User: The target is a bacterial protein containing a blue (type 1) copper domain, and the binder is a 72-residue minibinder.

Target sequence: MIQIVFFGCGEKAETVIPTASIDAPTSDNTGAQSYSVNISGYAFDPAELTIVAGDSVTWTNLDSVAHSIVADSFSSDNFSTNESFTYTFDATGVYEYFCGPHPNMTGIITVTK

Starting binder: SLRRMIKRMIKMMQKILIRMERMLRKMFRRIKRAKRRGEGGASEEDEAMFKMLQTMIQYMTQYLEKLKAMLA

Here is the predicted structure of the unmutated complex.
């Protein structure tokens, strides 16, 4: 969950040398994944993304102006260049969203079981 | 002066945009709630108003960004 460490905190460059070692069996695992959407050129990339319930999405703003994520059940504040916003989707469904200051910038997250 | 006029325009537009964005969010939620209850597109007027407001906000924000760049 590397993105969580950067959210709201200073950045850290941790060079983790993983190793081939094995898995601990852990797993907690869960299987939850984290996906990335970049915001550049006044567009979401990818604009449509399908994930599984329990997964997260992190939006990172690569534009020089502020952007935000507005959906019917959640929204972010504006975030500036190189800042990010993360949301975990627990329920299946189709989540249309747009940028508040630029509402023609639209995207869709489809969450499956 | 011209710069002062531009700064006043920016402040006024920001206030209007905050209210318009809040209204857009309320309409978005109303439209999505109606669709979940199976009322369908019963409100073509609401969707048309949403698209109009969506477009207005987009143009005003882009113009505001240009005004800010003129002062930079």
């Amino acid at each position: 969950m590397i993105q969580i460490v950067f959210f709201g905190c200073g950045e850290k460059a941790e060079t983790v040398i993983p190793t081939a070692s094995i898995d601990a069996p852990t797993s907690d695992n869960t299987g939850a994944q984290s996906y990335s959407v970049n915001i550049s050129g006044y567009a979401f990339d990818p604009a449509e993304l399908t994930i599984v319930a329990g997964d997260s999405v992190t939006w990172t703003n690569l534009d020089s102006v502020a952007h935000s994520i507005v959906a019917d059940s959640f929204s972010s504040d504006n975030f500036s260049t190189n800042e990010s916003f993360t949301y975990t989707f627990d329920a299946t469904g189709v989540y249309e969203y747009f940028c508040g200051p630029h509402p023609n910038m639209t995207g869709i997250i489809t969450v499956t079981k | 002066s011209l710069r002062r006029m531009i700064k006043r325009m920016i402040k006024m537009m920001q206030k209007i945009l905050i209210r318009m964005e809040r209204m857009l969010r309320k309409m978005f939620r109303r439209i999505k709630r109606a669709k979940r209850r199976g009322e369908g597109g019963a409100s073509e007027e609401d969707e048309a108003m949403f698209k109009m407001l969506q477009t207005m906000i987009q143009y005003m924000t882009q113009y505001l960004e240009k005004l800010k760049a003129m002062l930079a």

What is the binding site like?

Advisor: It is mostly loops, carrying the target's Tyr42, Val65, Val70 to Ser75 and Gly100 to Met105, with Glu96 and Phe98 on a strand. Two binder helices lie against it. Every structure and outcome here is computed, not measured. Each candidate is compared with the reference, the best design so far.

User: True or false: p.Lys32Glu + p.Phe50Tyr + p.Glu65Gln would boost predicted affinity.

Advisor: False; it falls sharply, and no reliable pose emerges. In the starting binder, Lys32 forms a salt bridge with the target's Glu96, Glu65 hydrogen-bonds to the target's Tyr42 and His102, and Phe50 only grazes its Phe98. Altered charges may be responsible, but the three effects cannot be separated here.

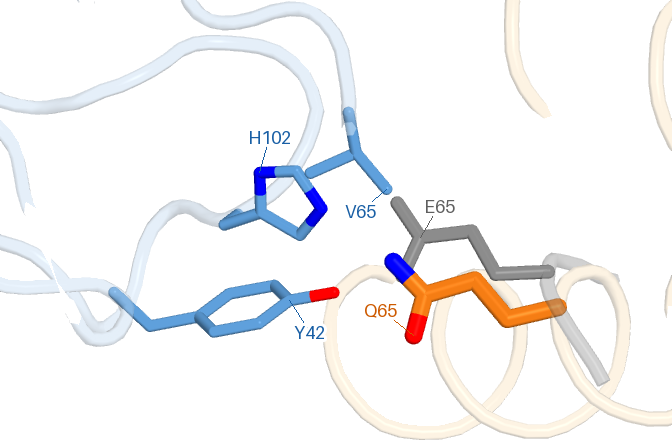
Binder p.Glu65Gln, laid onto the earlier pose near Tyr42, Val65 and His102, with the old side chain gray, the new one orange and target residues blue. Here and below, any dashes link polar atoms that lie close in one sampled model; only those that persist from model to model count as bonds in the text.

User: Does p.Gln62Met improve predicted binding?

Advisor: Yes, greatly. On the second helix, Gln62 has no lasting contact, whereas methionine rests against the target's Tyr42. A flexible, nonpolar side chain probably suits that aromatic ring, outweighing the packing lost by binder Gln54 and Gln58. This candidate becomes the reference.

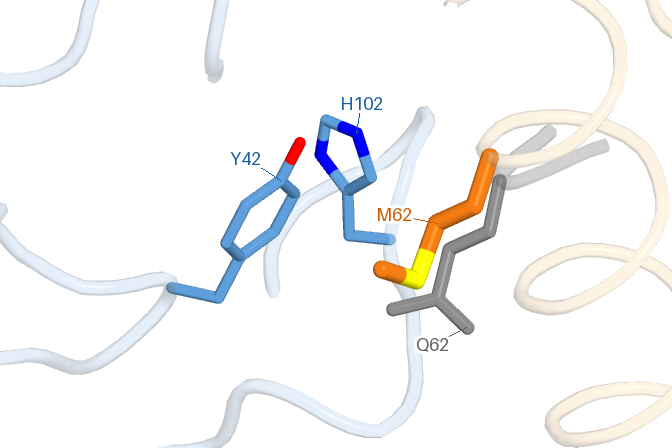
Binder p.Gln62Met beside the target's Tyr42 and His102.

User: Classify p.Phe28Tyr as affinity-enhancing, affinity-reducing or neutral in the predictions.

Advisor: Strongly affinity-reducing. Phe28, on the first helix, nestles among the target's Ala71, Asp72, Glu96 and Phe98. Tyrosine gains a hydrogen bond to the Glu96 backbone, but both it and binder Lys32 stop packing against that residue. The spot seems to fit a plain ring better than one with a hydroxyl.

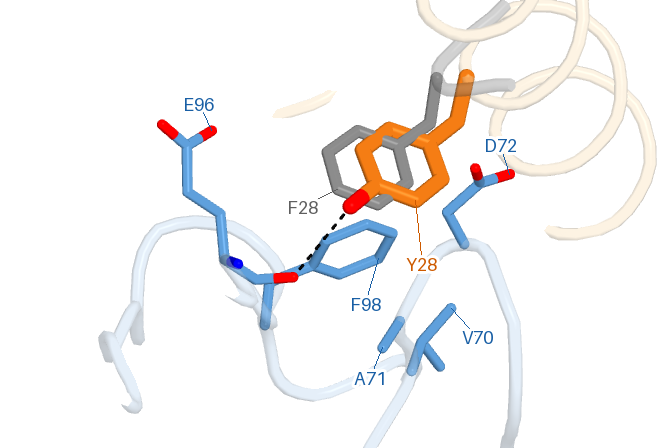
Binder p.Phe28Tyr among the target's Ala71, Asp72, Glu96 and Phe98.

User: True or false: p.Arg25Lys + p.Met27Leu + p.Gln54Arg would raise modelled affinity.

Advisor: True, it goes up. Lys25 keeps the contact with the target's Val70 and adds a hydrogen bond to its Ser75. Position 27 stays off the interface. Arg54 still lies against the target's Pro103 but lacks glutamine's backbone hydrogen bond. Binder Arg29 also gains hydrogen bonds to the target backbone at Ala71 and Asp72. A firmer hold on that loop may explain the gain, though no single substitution can be credited. All three join Met62 in the reference.

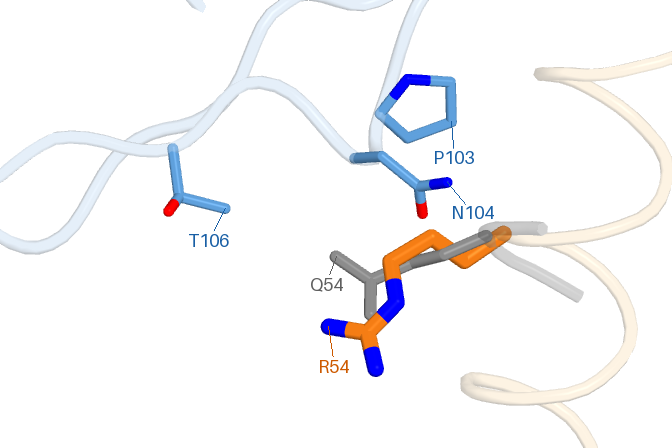
Binder p.Gln54Arg near the target's Pro103, Asn104 and Thr106.

User: Is p.Glu21Leu + p.Lys32Gln + p.Glu39Arg expected to improve binding?

Advisor: No, it is predicted to be much worse, with no dependable pose. The candidate replaces Glu21, which touches the target's Gly100, removes the Lys32 salt bridge, and reverses a charge in the binder's loop, away from the interface. Which change matters is unclear.

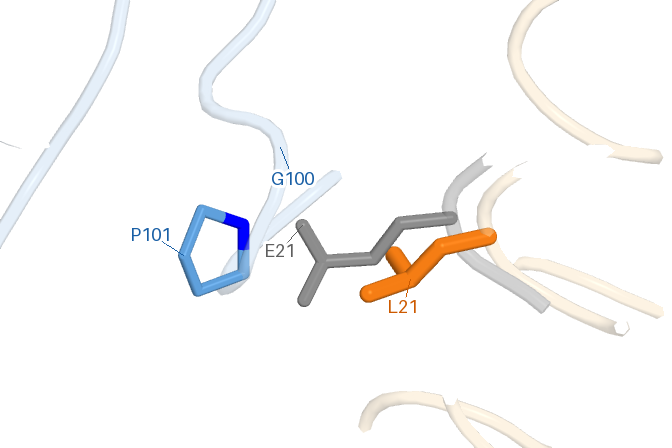
Binder p.Glu21Leu near the target's Gly100 and Pro101.

User: How would you classify p.Lys32Gln alone?

Advisor: Predicted neutral. Glutamine stays against the target's Asp72 and trades the salt bridge to its Glu96 for a hydrogen bond, while binder Phe28 loses contact with Asp72. An uncharged donor apparently suffices, so this substitution alone does not explain the previous loss. The reference keeps lysine.

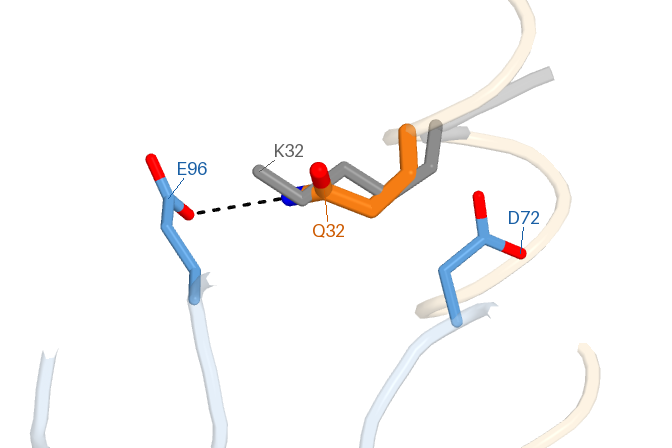
Binder p.Lys32Gln beside the target's Asp72 and Glu96.

User: True or false: p.Gly40Pro would boost computed affinity.

Advisor: False; it stays about level. Neither residue engages the target from this binder loop, which seems to tolerate proline's stiffer backbone. Glycine stays.

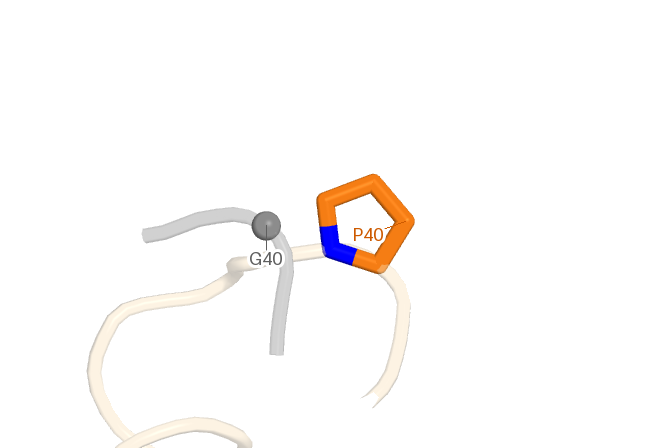
Binder p.Gly40Pro, with no target residue close enough to draw.

User: Does p.Arg29Tyr + p.Met62Gln + p.Glu65Phe improve modelled binding?

Advisor: No, it is far worse, and the binder cannot be placed with confidence. Arg29 normally hydrogen-bonds to the target backbone at Ala71, Asp72 and Phe74, a network tyrosine is unlikely to reproduce. The candidate also gives up the helpful Met62 and puts a ring incapable of Glu65's hydrogen bonds in its place. All three could contribute.

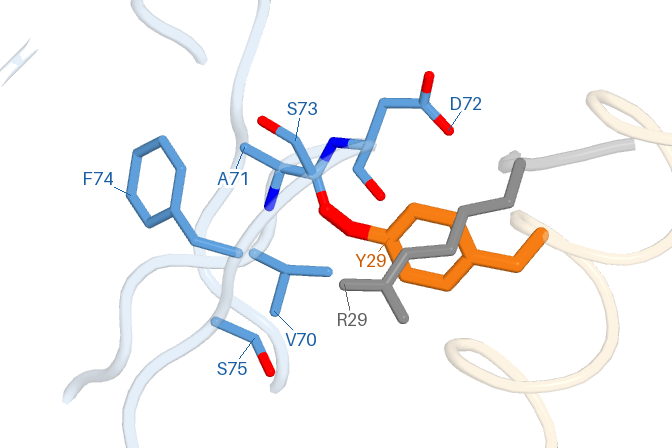
Binder p.Arg29Tyr along the target's Val70 to Ser75.

User: Classify the predicted effect of p.Phe28Arg + p.Arg29Asn + p.Arg54Thr.

Advisor: Heavily affinity-reducing, with no trustworthy pose. A charged chain replaces the ring against the target's Phe98, while shorter residues replace the arginines that reach its Ala71 loop and Pro103. Lost packing and lost reach are both plausible causes.

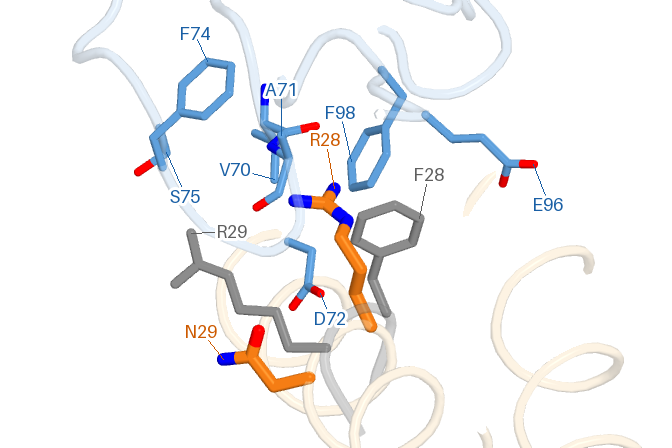
Binder p.Phe28Arg + p.Arg29Asn, laid onto the earlier pose near the target's Ala71, Asp72, Phe74, Glu96 and Phe98.

User: True or false: p.Ile18Arg would increase predicted affinity.

Advisor: False; it hardly moves. Neither side chain makes a steady target contact from this part of the first helix, so the added charge presumably finds no partner. The reference is unchanged.

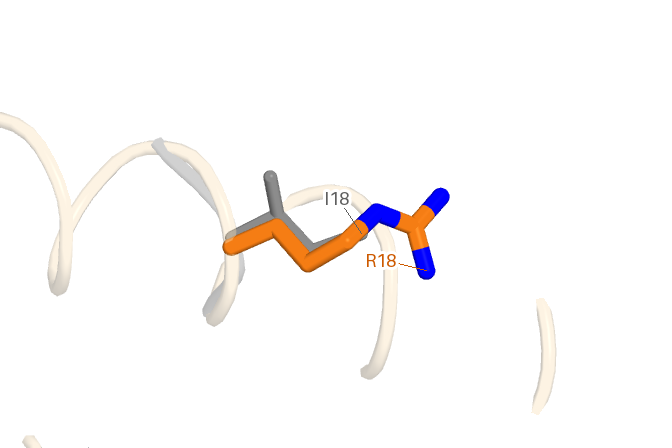
Binder p.Ile18Arg, with no target residue within drawing range.

User: Does p.Lys32Glu alone improve computed binding?

Advisor: No, it makes it much worse, leaving no reliable pose. Lysine sits against the target's acidic Asp72 and Glu96. Since glutamine is tolerated, repulsion from a new negative charge is a likelier cause than the missing salt bridge. This substitution could account for the first candidate's loss by itself.

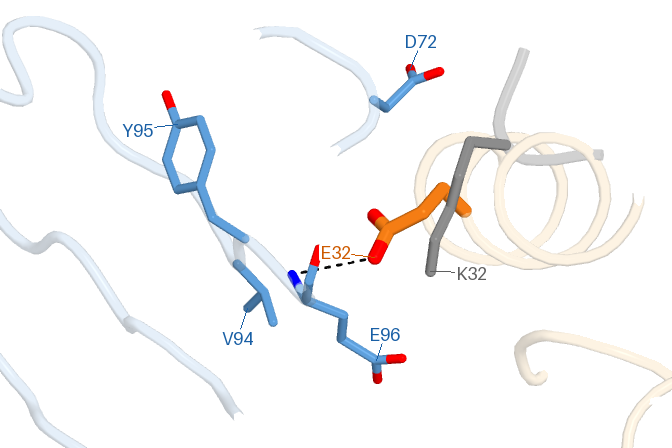
Binder p.Lys32Glu near the target's Asp72 and Glu96.

User: Where does p.Ile57Ser fall in the predictions: enhancing, reducing or neutral?

Advisor: Affinity-reducing, by a wide margin. From the second helix, isoleucine covers the target's Pro101 and Pro103; serine reaches only Pro103. Binder Leu24 also loses the target's Phe98, and a new hydrogen bond from binder Arg54 to the target's Asn104 does not compensate. The proline rings appear to need nonpolar bulk against them.

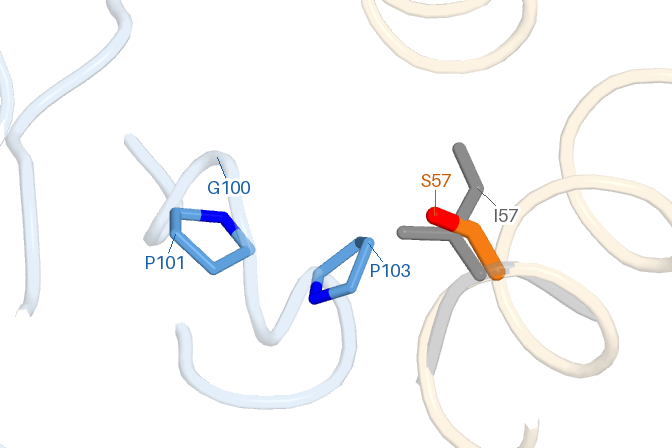
Binder p.Ile57Ser near the target's Gly100, Pro101 and Pro103.

User: True or false: p.Arg54Ile would boost modelled affinity.

Advisor: False; it goes down. Both residues lie against the target's Pro103, and the only contact lost is binder Lys32's packing on the target's Glu96, some way off. The contacts do not clearly explain this result.

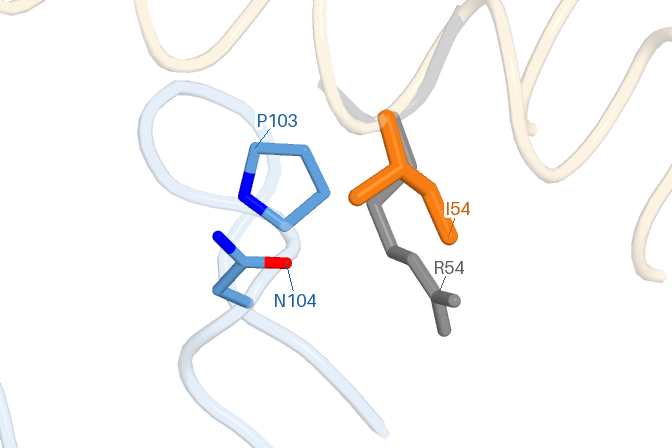
Binder p.Arg54Ile near the target's Pro103 and Asn104, with the old binder laid onto the new pose.

User: Is p.Phe28Arg + p.Gln58Tyr + p.Thr61Ile predicted to improve binding?

Advisor: No, it is far worse, and no convincing pose forms. Besides losing the Phe28 ring, the candidate replaces two polar residues flanking the target's His102: Gln58 hydrogen-bonds to the target backbone at Asn104, and Thr61 at Pro101. Isoleucine's side chain cannot make such a bond, and tyrosine may be too bulky, but their separate costs are unknown.

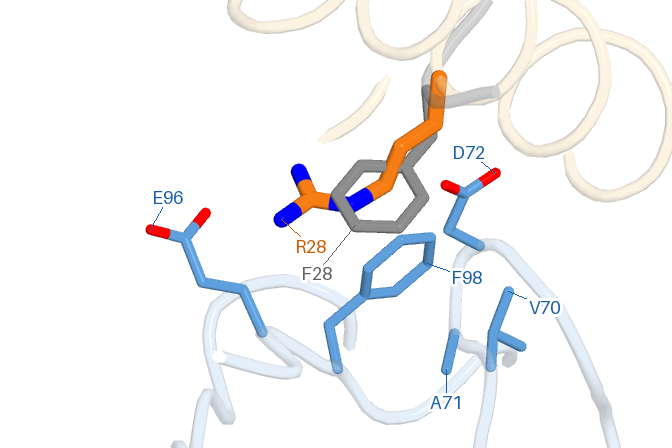
Binder p.Phe28Arg, laid onto the earlier pose among the target's Ala71, Asp72, Glu96 and Phe98.

User: Classify the computed effect of p.Glu65Arg.

Advisor: Sharply affinity-reducing, with the pose left uncertain. The binder's glutamate hydrogen-bonds to the target's Tyr42 and His102 and touches its Val65. Arginine is longer, positive and a donor instead of an acceptor, so it probably cannot serve those partners. The glutamine and phenylalanine candidates also fit a preference for carboxylate, though both carry other substitutions.

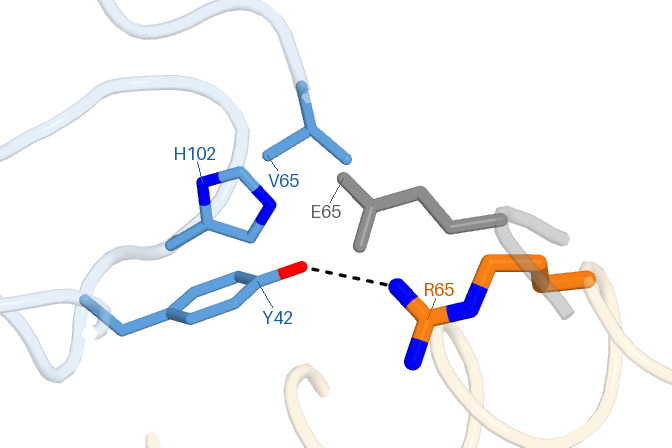
Binder p.Glu65Arg beside the target's Tyr42, Val65 and His102.

User: True or false: p.Gln14Glu would raise expected affinity.

Advisor: False; predicted affinity is about the same. This first-helix position has no stable target contact either way, which is probably why a negative charge is harmless here. Glutamine stays.

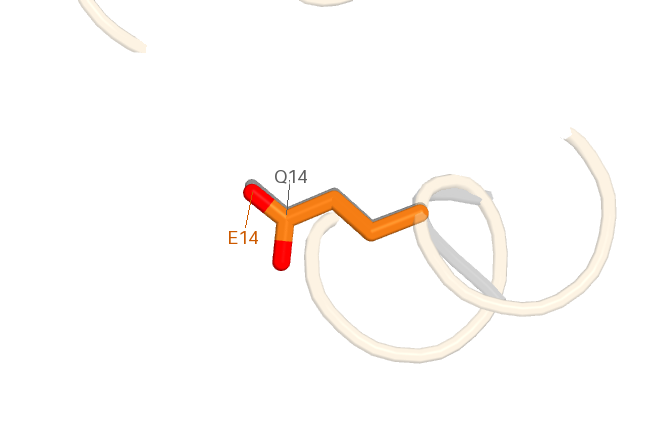
Binder p.Gln14Glu, with no target residue near enough to show.

User: Does p.Glu21Leu + p.Arg36Tyr + p.Gln58Thr improve predicted binding?

Advisor: No, it is much worse, and the binder shifts. Leu21 still touches the target's Gly100, but Tyr36 loses arginine's salt bridge to the target's Asp72. The shorter Thr58 gives up the target's His102 and Asn104, merely brushing its prolines. Binder Arg29 loses two backbone hydrogen bonds, and Lys32 parts from Asp72. Both helices seem to loosen, though the blame cannot be divided.

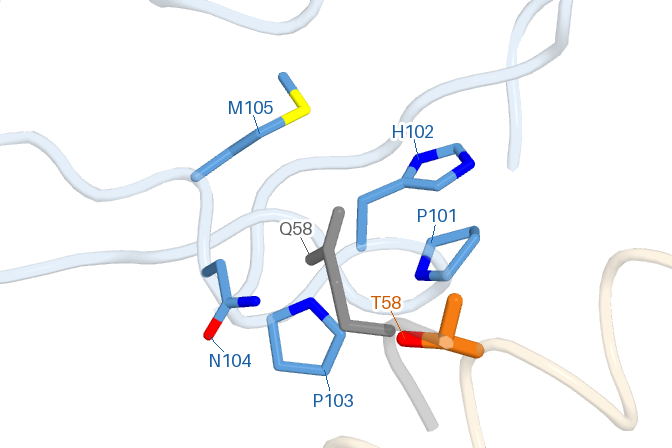
Binder p.Gln58Thr along the target's Pro101 to Met105.

User: Which design comes out best overall?

Advisor: The one carrying p.Arg25Lys + p.Met27Leu + p.Gln54Arg + p.Gln62Met. It is predicted to bind far better than the start, with a confidently modelled interface.

Final binder: SLRRMIKRMIKMMQKILIRMERMLKKLFRRIKRAKRRGEGGASEEDEAMFKMLRTMIQYMTMYLEKLKAMLA

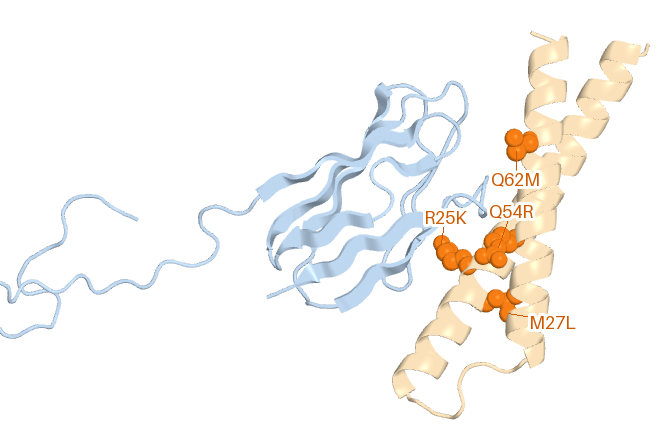
The final complex, with the target pale blue, the binder pale orange and side chains that differ from the start as orange spheres.

User: What does this target want from a binder?

Advisor: The predictions favor nonpolar packing bordered by well-matched polar groups. On the first helix, binder Leu24 and Phe28 cover the target's Phe98, while Lys25, Arg29, Lys32 and Arg36 engage its Val70 to Ser75 loop and Glu96. Position 32 takes lysine or glutamine.

On the second helix, they favor bulky Ile57 over the target's prolines, Met62 against its Tyr42, Glu65 bonding to its Tyr42 and His102, and arginine over isoleucine at 54. Gln58 and Thr61 supply hydrogen bonds to the target backbone, though neither is tested alone.

They disfavor a hydroxyl on the ring at binder position 28, a negative charge at 32, a small polar residue at 57 and a positive charge at 65. The substitutions at 14, 18 and 40, away from the interface, make little predicted difference.